Client: The target is GTP cyclohydrolase III from Pyrobaculum calidifontis: MHRVAVVTLRGYREWTESLGPRREHIIQRVQAGLHMALWRHFTSIGAFPHHTRYDAAVALVNNIPTTLIEKAVDKLKKASPVPVEYCIGTGPTPYEAYLSCGEAAGDGDNYAVLAHMDMVDSTHVTRANGPLHVYLQILHIISDLGDLCKRLGCIALYLGGDNVAVLLPEPKAAYEIAERVPVPVRVGVGVAKRPYTAFVKATKALDYLRSHGVVGVKVLK

The starting design is a 74-residue minibinder: MDYKDYFEDEEEFSEYFSAFLSVDLGDVSDDAIKLLKKKQDFGTLTVEDIEKFFDKNPERLEQLLAFRKKYYGK

Computed backbone of the complex, before any changes:
Amino acid sequence: MHRVAVVTLRGYREWTESLGPRREHIIQRVQAGLHMALWRHFTSIGAFPHHTRYDAAVALVNNIPTTLIEKAVDKLKKASPVPVEYCIGTGPTPYEAYLSCGEAAGDGDNYAVLAHMDMVDSTHVTRANGPLHVYLQILHIISDLGDLCKRLGCIALYLGGDNVAVLLPEPKAAYEIAERVPVPVRVGVGVAKRPYTAFVKATKALDYLRSHGVVGVKVLK
Amino acid sequence: MDYKDYFEDEEEFSEYFSAFLSVDLGDVSDDAIKLLKKKQDFGTLTVEDIEKFFDKNPERLEQLLAFRKKYYGK
Repeated sequence: MHRVAVVTLRGYREWTESLGPRREHIIQRVQAGLHMALWRHFTSIGAFPHHTRYDAAVALVNNIPTTLIEKAVDKLKKASPVPVEYCIGTGPTPYEAYLSCGEAAGDGDNYAVLAHMDMVDSTHVTRANGPLHVYLQILHIISDLGDLCKRLGCIALYLGGDNVAVLLPEPKAAYEIAERVPVPVRVGVGVAKRPYTAFVKATKALDYLRSHGVVGVKVLK
Repeated sequence: MDYKDYFEDEEEFSEYFSAFLSVDLGDVSDDAIKLLKKKQDFGTLTVEDIEKFFDKNPERLEQLLAFRKKYYGK
């Protein structure tokens, strides 16, 4: 089974609205601190976290004890102006694990599978067609990924620029992603017991594809 | 120190150490621990660095093994 933690900030919007008219610099600093704390404390115990909203995040937590997840959440609470809640779900795919959050958790002992993906030659496309065309291609990729990942049981997480992380149920899902997105992509796939180690391998695989000018998928176990 | 005497492989050793460094040693501020945390943050921490640390601090190895037993049951 795959295992997902869902982290939410209770009353965050109400907290932001309670601040005076000078509030925006406070909110921006708090959000940056929450993002830093999320990544620092979850990756150090081997999880792969990412925010989905300012007040919500998901983390892949295969092979990570709940008691360590609780320690990471406790540290995240120190960066939060409001209560932090979490729930854990398990499922045959990361997406199903996310949906089952708050139900009786089974084991999450599957090896974690993560992809690190980027667009091939976005600089060349920019020179040929202009930067707006690259932006429009990113929008198409994200839209196609959303629908495709829901079907495959994946969770796609936008990292910035043309970089995407994907929580995969298994390595073969990366080949279907690469086949179906509307532009040439590089997809580095990592497999490990713990999620962040799998993502490190995914990044190593992506860097290999980049350095060799190869389009497609590389898996590193 | 030789991690193979205690752990199945290099990957497992590094992962347990990372969690131990964050959880049990999270509030420890001595210079050796600060250096290991900095190397971890910048992705330059090696197995050799960790082994040398335990050579100089054998009581910390006992703490790592206790940490593994407490959180992982091993």

Consultant: All structures and binding effects here are computed predictions, not laboratory measurements.

Client: Does the p.Glu15Asp variant hold on to the target more tightly?

Consultant: Seemingly not; its predicted grip loosens, and the starting sequence remains the working design. On the binder's first helix, both Glu15 and the shorter Asp rest against target Arg194, form a salt bridge with it and hydrogen-bond to target Thr197. These unchanged contacts don't explain the loss.

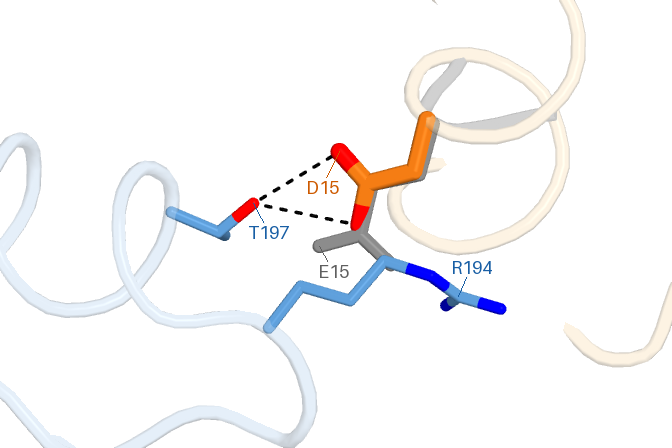
Binder p.Glu15Asp, with the old side chain gray, the new one orange, and target Arg194 and Thr197 blue. Here and below, any dashes link polar atoms that lie close in one sampled model; the discussion ignores those that don't recur across predictions.

Client: Any binding penalty from p.Val23Asp?

Consultant: Yes, a large predicted penalty. Val23, on the binder's first helix, lies against target Lys71; with Asp, the binder cannot be placed reliably. Lysine has a hydrocarbon stem beneath its charged tip, so this spot probably suits a nonpolar partner. Val stays.

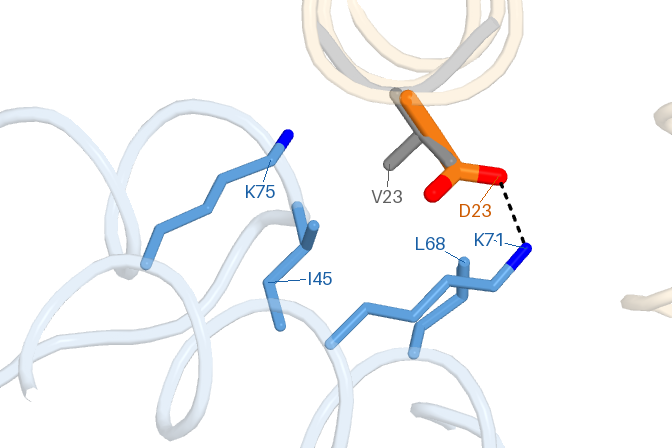
Binder p.Val23Asp with target Ile45, Leu68, Lys71 and Lys75.

Client: Is the p.Tyr72Phe variant expected to keep, gain or lose binding?

Consultant: It is expected to lose binding, so Tyr stays. Tyr72, on the binder's fourth helix, covers target Pro65 and Leu68. Phe retains the ring and lacks only the hydroxyl, yet the binder's placement becomes too uncertain to show why that matters.

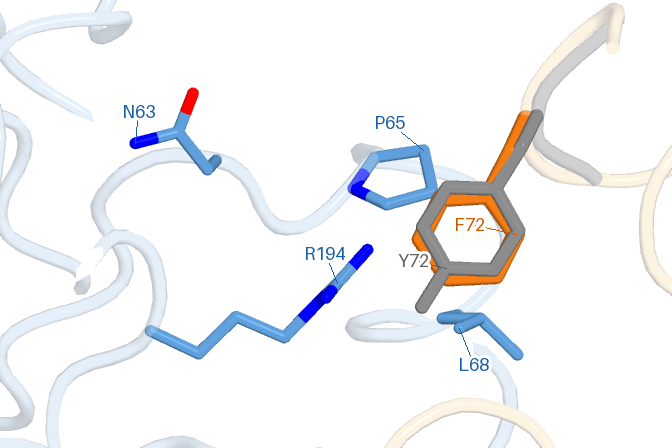
Binder p.Tyr72Phe with target Asn63, Pro65, Leu68 and Arg194.

Client: Classify the variant with p.Glu11Gln, p.Glu15Lys, p.Tyr16Arg and p.Ala19Trp as affinity-enhancing, affinity-reducing or neutral.

Consultant: Strongly affinity-reducing in the prediction, and it is dropped. Beforehand, binder Glu11 and Glu15 pair with target Lys201 and Arg194, binder Tyr16 grazes that arginine, and binder Ala19 fits against target Ile45. Afterward, no dependable arrangement emerges. Positive charge facing a basic patch and bulk replacing alanine are both plausible causes.

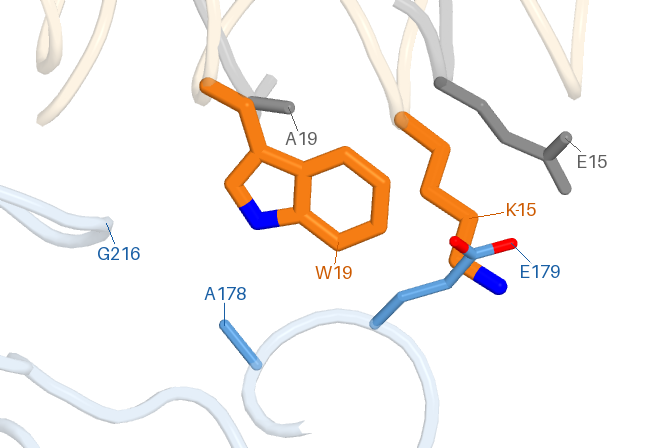
Binder p.Ala19Trp and p.Glu15Lys with target Ala178, Glu179 and Gly216, the old binder overlaid on the new pose.

Client: Estimate whether p.Ser18Asn improves, impairs or maintains binding.

Consultant: It is predicted to improve binding slightly, and joins the working design. Ser18, on the binder's first helix, hydrogen-bonds to the backbone of target Ser44, whereas Asn only brushes that residue. Binder Lys74 also approaches the similarly charged target Lys193. Neither change explains a gain.

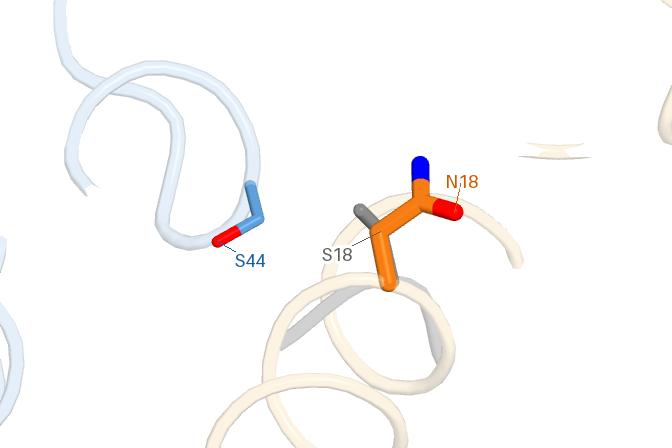
Binder p.Ser18Asn with target Ser44.

Client: Does combining p.Glu12Asp, p.Glu15Tyr, p.Asn18Gln and p.Arg60Tyr tighten the hold?

Consultant: Seemingly not; the modelled grip stays similar, and none is kept. Binder Asp12 preserves the salt bridges to target Lys193 and Arg194. Binder Tyr15 gives up its predecessor's salt bridge but reaches target Ile45, perhaps an even trade. Binder position 18 still only skims target Ser44, and position 60, on the fourth helix, has no lasting contact either way.

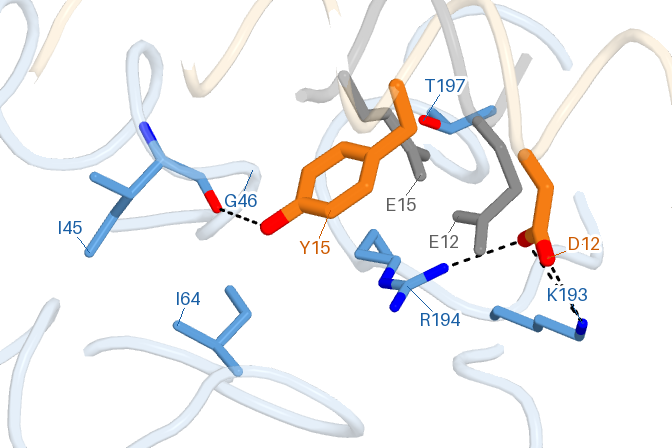
Binder p.Glu15Tyr and p.Glu12Asp with target Ile45, Lys193, Arg194 and Thr197.

Client: Any penalty from p.Glu11Asp, p.Glu12Tyr, p.Ala19Asn and p.Tyr72Glu together?

Consultant: Yes, a heavy computed penalty, so the working design stands. The original residues meet target Lys201, Lys193, Ile45 and Leu68, respectively, among others; the variant has no trustworthy placement. Removing an acid from the basic patch and putting one against a nonpolar surface could both hurt, but their effects are not separated.

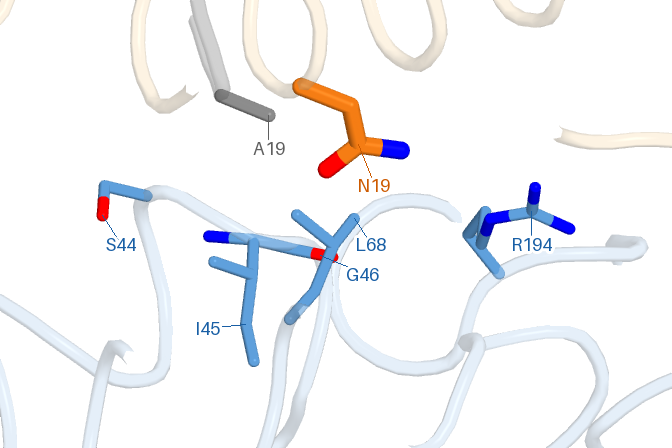
Binder p.Ala19Asn with target Ser44, Ile45, Gly46, Leu68 and Arg194.

Client: Should p.Glu15Tyr alone keep, gain or lose binding?

Consultant: It is predicted to keep it, and is not adopted. Tyr loses the salt bridge to target Arg194 and the hydrogen bond to Thr197, but leans on target Arg194 and Ile45 and hydrogen-bonds to the latter's backbone. Binder Ala19 and Ser22 lose hydrogen bonds to target Ser44. Apparently a large polar ring can substitute for charge here.

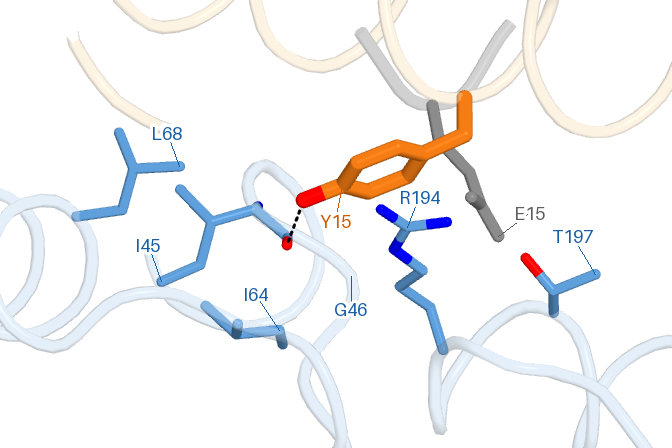
Binder p.Glu15Tyr with target Ile45, Gly46, Arg194 and Thr197.

Client: Is p.Ile33Val affinity-enhancing, affinity-reducing or neutral?

Consultant: Affinity-enhancing, as modelled, so Val33 joins Asn18 in the working design. This position on the binder's second helix has no persistent target contact with either side chain. The smaller residue might alter how the binder's helices settle together, but the interface offers no explanation.

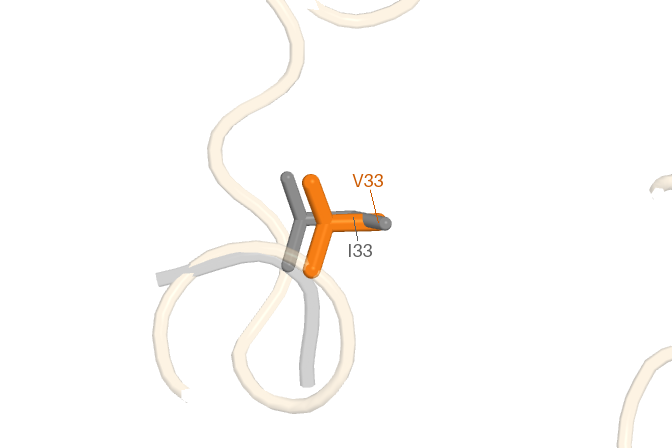
Binder p.Ile33Val, with no target residue near enough to draw.

Client: Estimate whether p.Glu12Asp alone improves, impairs or maintains binding.

Consultant: It likely maintains predicted binding, and is not kept. In the current working design, first-helix Glu12 pairs only with target Arg194; Asp pairs with target Lys193 too. Binder Asp9 and Glu11 also engage that lysine, but binder Glu15 loses its salt bridge to the arginine, possibly cancelling the gains.

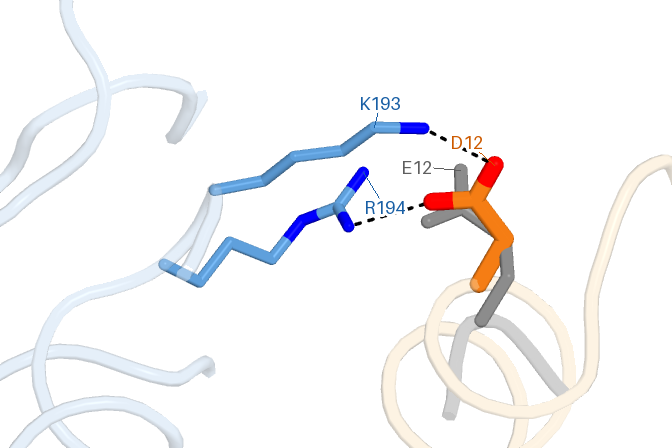
Binder p.Glu12Asp with target Lys193 and Arg194.

Client: Does the variant with p.Glu11Ser, p.Glu12Met, p.Glu15Val and p.Tyr16Trp hold on more tightly?

Consultant: Seemingly not; its predicted grip loosens sharply, and it is discarded. The first helix gives up acids that pair with target Lys201 and Arg194, along with a tyrosine grazing the latter, and no convincing fit remains. Lost charge pairing is a reasonable inference, though no single mutation can be blamed.

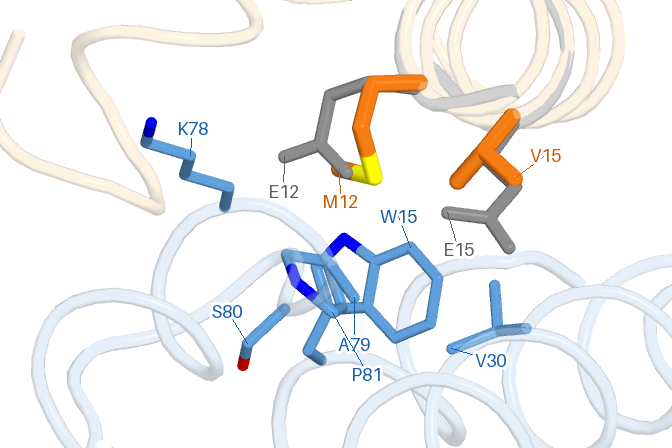
Binder p.Glu15Val and p.Glu12Met with target Trp15, Val30, Lys78 and Pro81, the old binder overlaid on the new pose.

Client: Any binding penalty from p.Glu12Gln?

Consultant: Yes, a large one is predicted, so Glu stays. Its salt bridge to target Arg194 disappears, and Gln finds no stable contact instead. Gln is about the same size but neutral, while the shorter, charged Asp is tolerated. Charge therefore seems to matter more than length here.

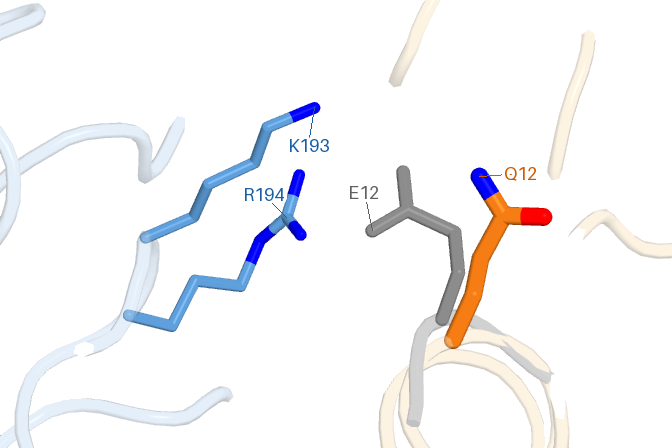
Binder p.Glu12Gln with target Lys193 and Arg194.

Client: Is p.Gln40Arg expected to keep, gain or lose binding?

Consultant: It is expected to lose binding, and is set aside. Either side chain, on the binder's second helix, scarcely reaches target Ser44. The cost may be indirect: despite gains elsewhere, binder Ala19 and Val23 lose their packing against target Ile45 and Lys71, and binder Asp41 loses its salt bridge to the target's own Arg40.

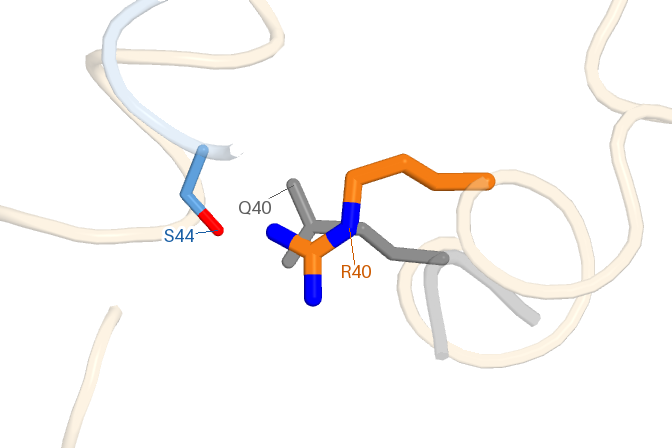
Binder p.Gln40Arg with target Ser44.

Client: Classify p.Glu11Gln as affinity-enhancing, affinity-reducing or neutral.

Consultant: Strongly affinity-reducing, by prediction, so Glu stays. Gln still rests on target Thr197 but cannot form the salt bridge to target Lys201. A new bridge from binder Asp27 to target Lys78 does not compensate. As at the neighboring first-helix position, negative charge appears to be what counts.

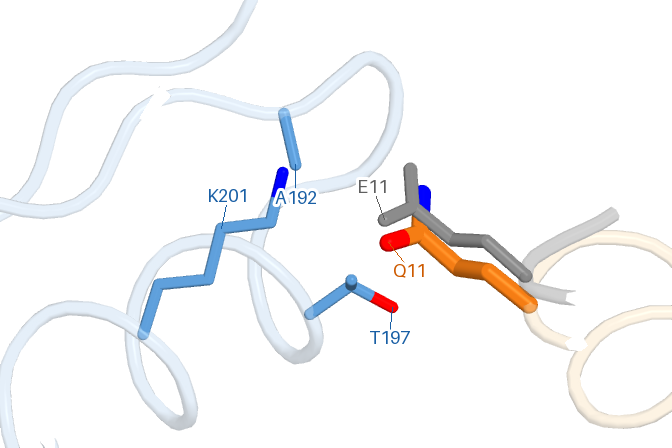
Binder p.Glu11Gln with target Ala192, Thr197 and Lys201.

Client: On the current working design, does p.Tyr72Phe improve, impair or maintain binding?

Consultant: It again impairs predicted binding, and Tyr is retained. This time Phe sits against target Pro65, Leu68 and Arg194, just as Tyr does. The repeated loss suggests that the hydroxyl contributes, although the contacts do not reveal how.

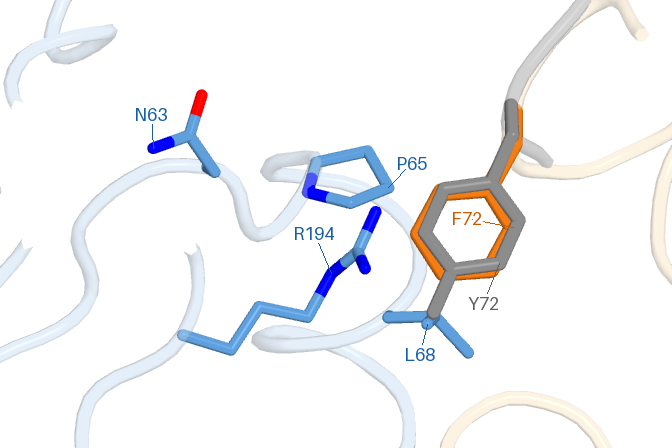
Binder p.Tyr72Phe with target Asn63, Pro65, Leu68 and Arg194.

Client: Does the p.Ser22Glu variant grip more tightly?

Consultant: Seemingly not; its computed grip loosens, so Ser stays. On the binder's first helix, Ser22 only skirts target His41, Ser44 and Lys75. Glu presses against them, hydrogen-bonding to the histidine and forming a salt bridge with the lysine. However, binder Ala19 loses its packing on target Ile45, and binder Asp41 its bridge to target Arg40. Those losses may outweigh the local gains.

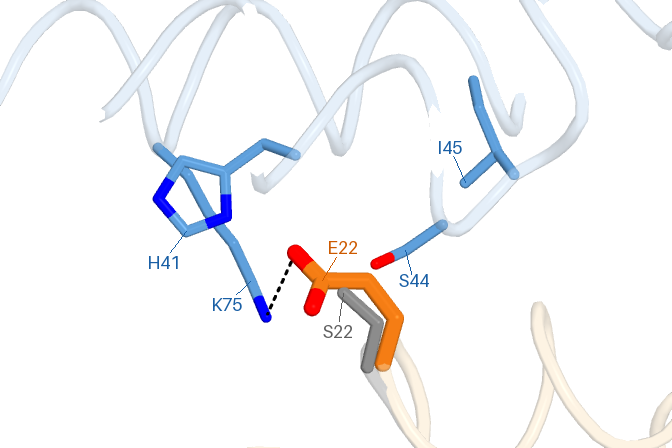
Binder p.Ser22Glu with target His41, Ser44, Ile45 and Lys75.

Client: Any penalty from p.Glu12Asp, p.Glu15Asp, p.Asp24Glu and p.Gln40Arg together?

Consultant: None; it's a large predicted bonus, and all four enter the working design. Binder Asp12 keeps the bridge to target Arg194 and adds packing and a salt bridge with target Lys193. Binder Asp15 preserves the contacts with target Arg194 and Thr197, while binder Glu24, on the first helix, and Arg40 have no lasting target contact. Binder Asp9 gains a bridge to target Lys193, and binder Glu11 bonds to that lysine's backbone and meets target Ala192, although binder Ala19 and Asp41 lose contacts.

The shorter acids may together seat the helix better against the basic patch. No mutation earns individual credit: singly, on earlier working designs, p.Glu12Asp is neutral and p.Glu15Asp and p.Gln40Arg are unfavorable, while p.Asp24Glu has not appeared alone.

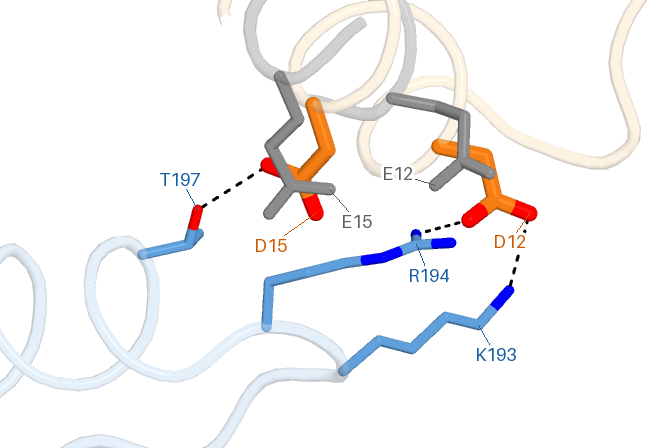
Binder p.Glu15Asp and p.Glu12Asp with target Lys193, Arg194 and Thr197.

Client: Should the variant with p.Asp15Tyr, p.Ser22Ala, p.Tyr72Phe and p.Lys74Glu keep, gain or lose binding?

Consultant: It is predicted to lose binding, and is not kept. Binder Tyr15 trades the salt bridge to target Arg194 for contacts with target Ile45 and Gly46, and binder Ala22 lacks serine's hydrogen bond to target Ser44. Binder Phe72 packs as before, and terminal position 74 remains unengaged. The new links from binder Asp9 and Glu11 to target Lys193 also vanish. Any of these losses, or the missing tyrosine hydroxyl, could contribute.

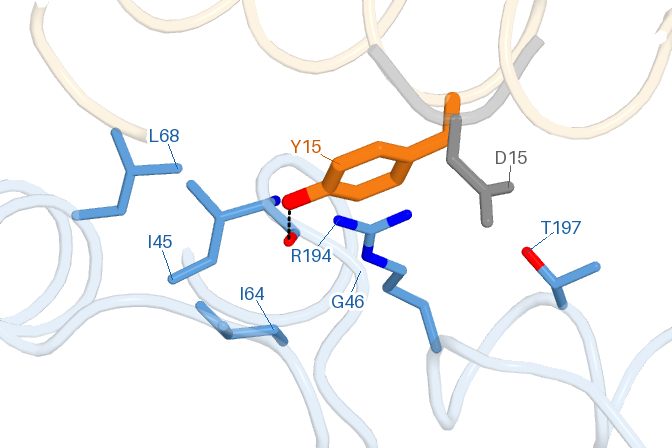
Binder p.Asp15Tyr with target Ile45, Gly46, Arg194 and Thr197.

Client: How would you classify p.Asp9Tyr, p.Glu11Phe, p.Phe67Tyr and p.Tyr71Val together?

Consultant: Strongly affinity-reducing in the prediction, so the working design stands. Beforehand, binder Asp9, in a loop, and Glu11 pair with target Lys193 and Lys201. On the binder's fourth helix, Phe67 meets target Leu68, and Tyr71 spans target Thr67, Leu68 and Lys71. The variant has no reliable placement, plausibly because charge pairing and aromatic packing are disturbed at once.

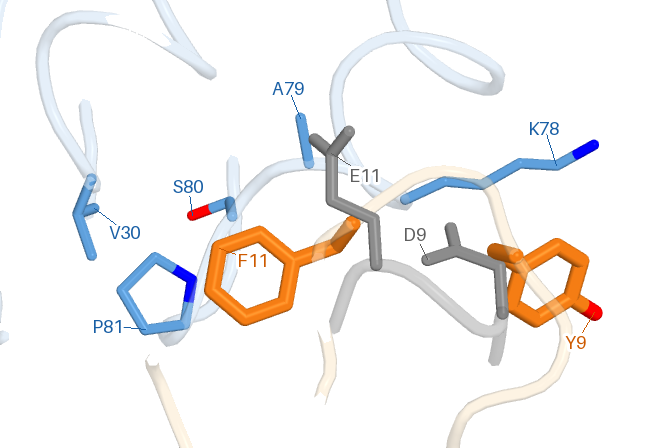
Binder p.Glu11Phe and p.Asp9Tyr with target Val30, Lys78 and Pro81, the old binder overlaid on the new pose.

Client: Which design is best overall?

Consultant: The one carrying p.Glu12Asp, p.Glu15Asp, p.Ser18Asn, p.Asp24Glu, p.Ile33Val and p.Gln40Arg. Its predicted binding is far better than the starting design's, and its interface is modelled with confidence: MDYKDYFEDEEDFSDYFNAFLSVELGDVSDDAVKLLKKKRDFGTLTVEDIEKFFDKNPERLEQLLAFRKKYYGK

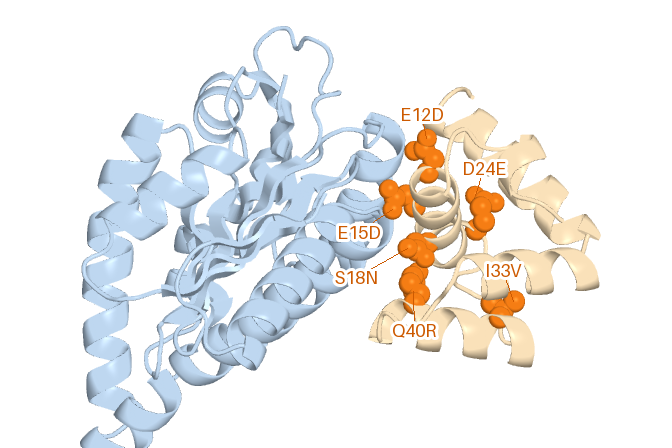
The whole final complex, with the target pale blue, the binder pale orange and side chains that differ from the start as orange spheres.

Client: What does this target want from a binder?

Consultant: The predictions favor an acidic cluster, at binder positions 8, 9, 11, 12 and 15, facing target Lys193, Arg194 and Lys201. The evidence for charge is clearest at 11 and 12. Position 15 depends on context: Tyr can match Glu, and Asp appears in an improvement only alongside other mutations.

They also favor nonpolar packing from binder Val23, Phe67, Tyr71 and Tyr72 around target Pro65, Leu68 and Lys71, although positions 67 and 71 are never varied alone. In the binder, Val33 is preferred to Ile, and Asn18 slightly to Ser, for unclear reasons.

They disfavor neutralizing binder position 11 or 12, Asp at 23, Glu at 22 and Phe at 72. Extra contacts alone do not ensure better predicted binding, and a mutation that is unfavorable by itself can still belong to a favorable combination.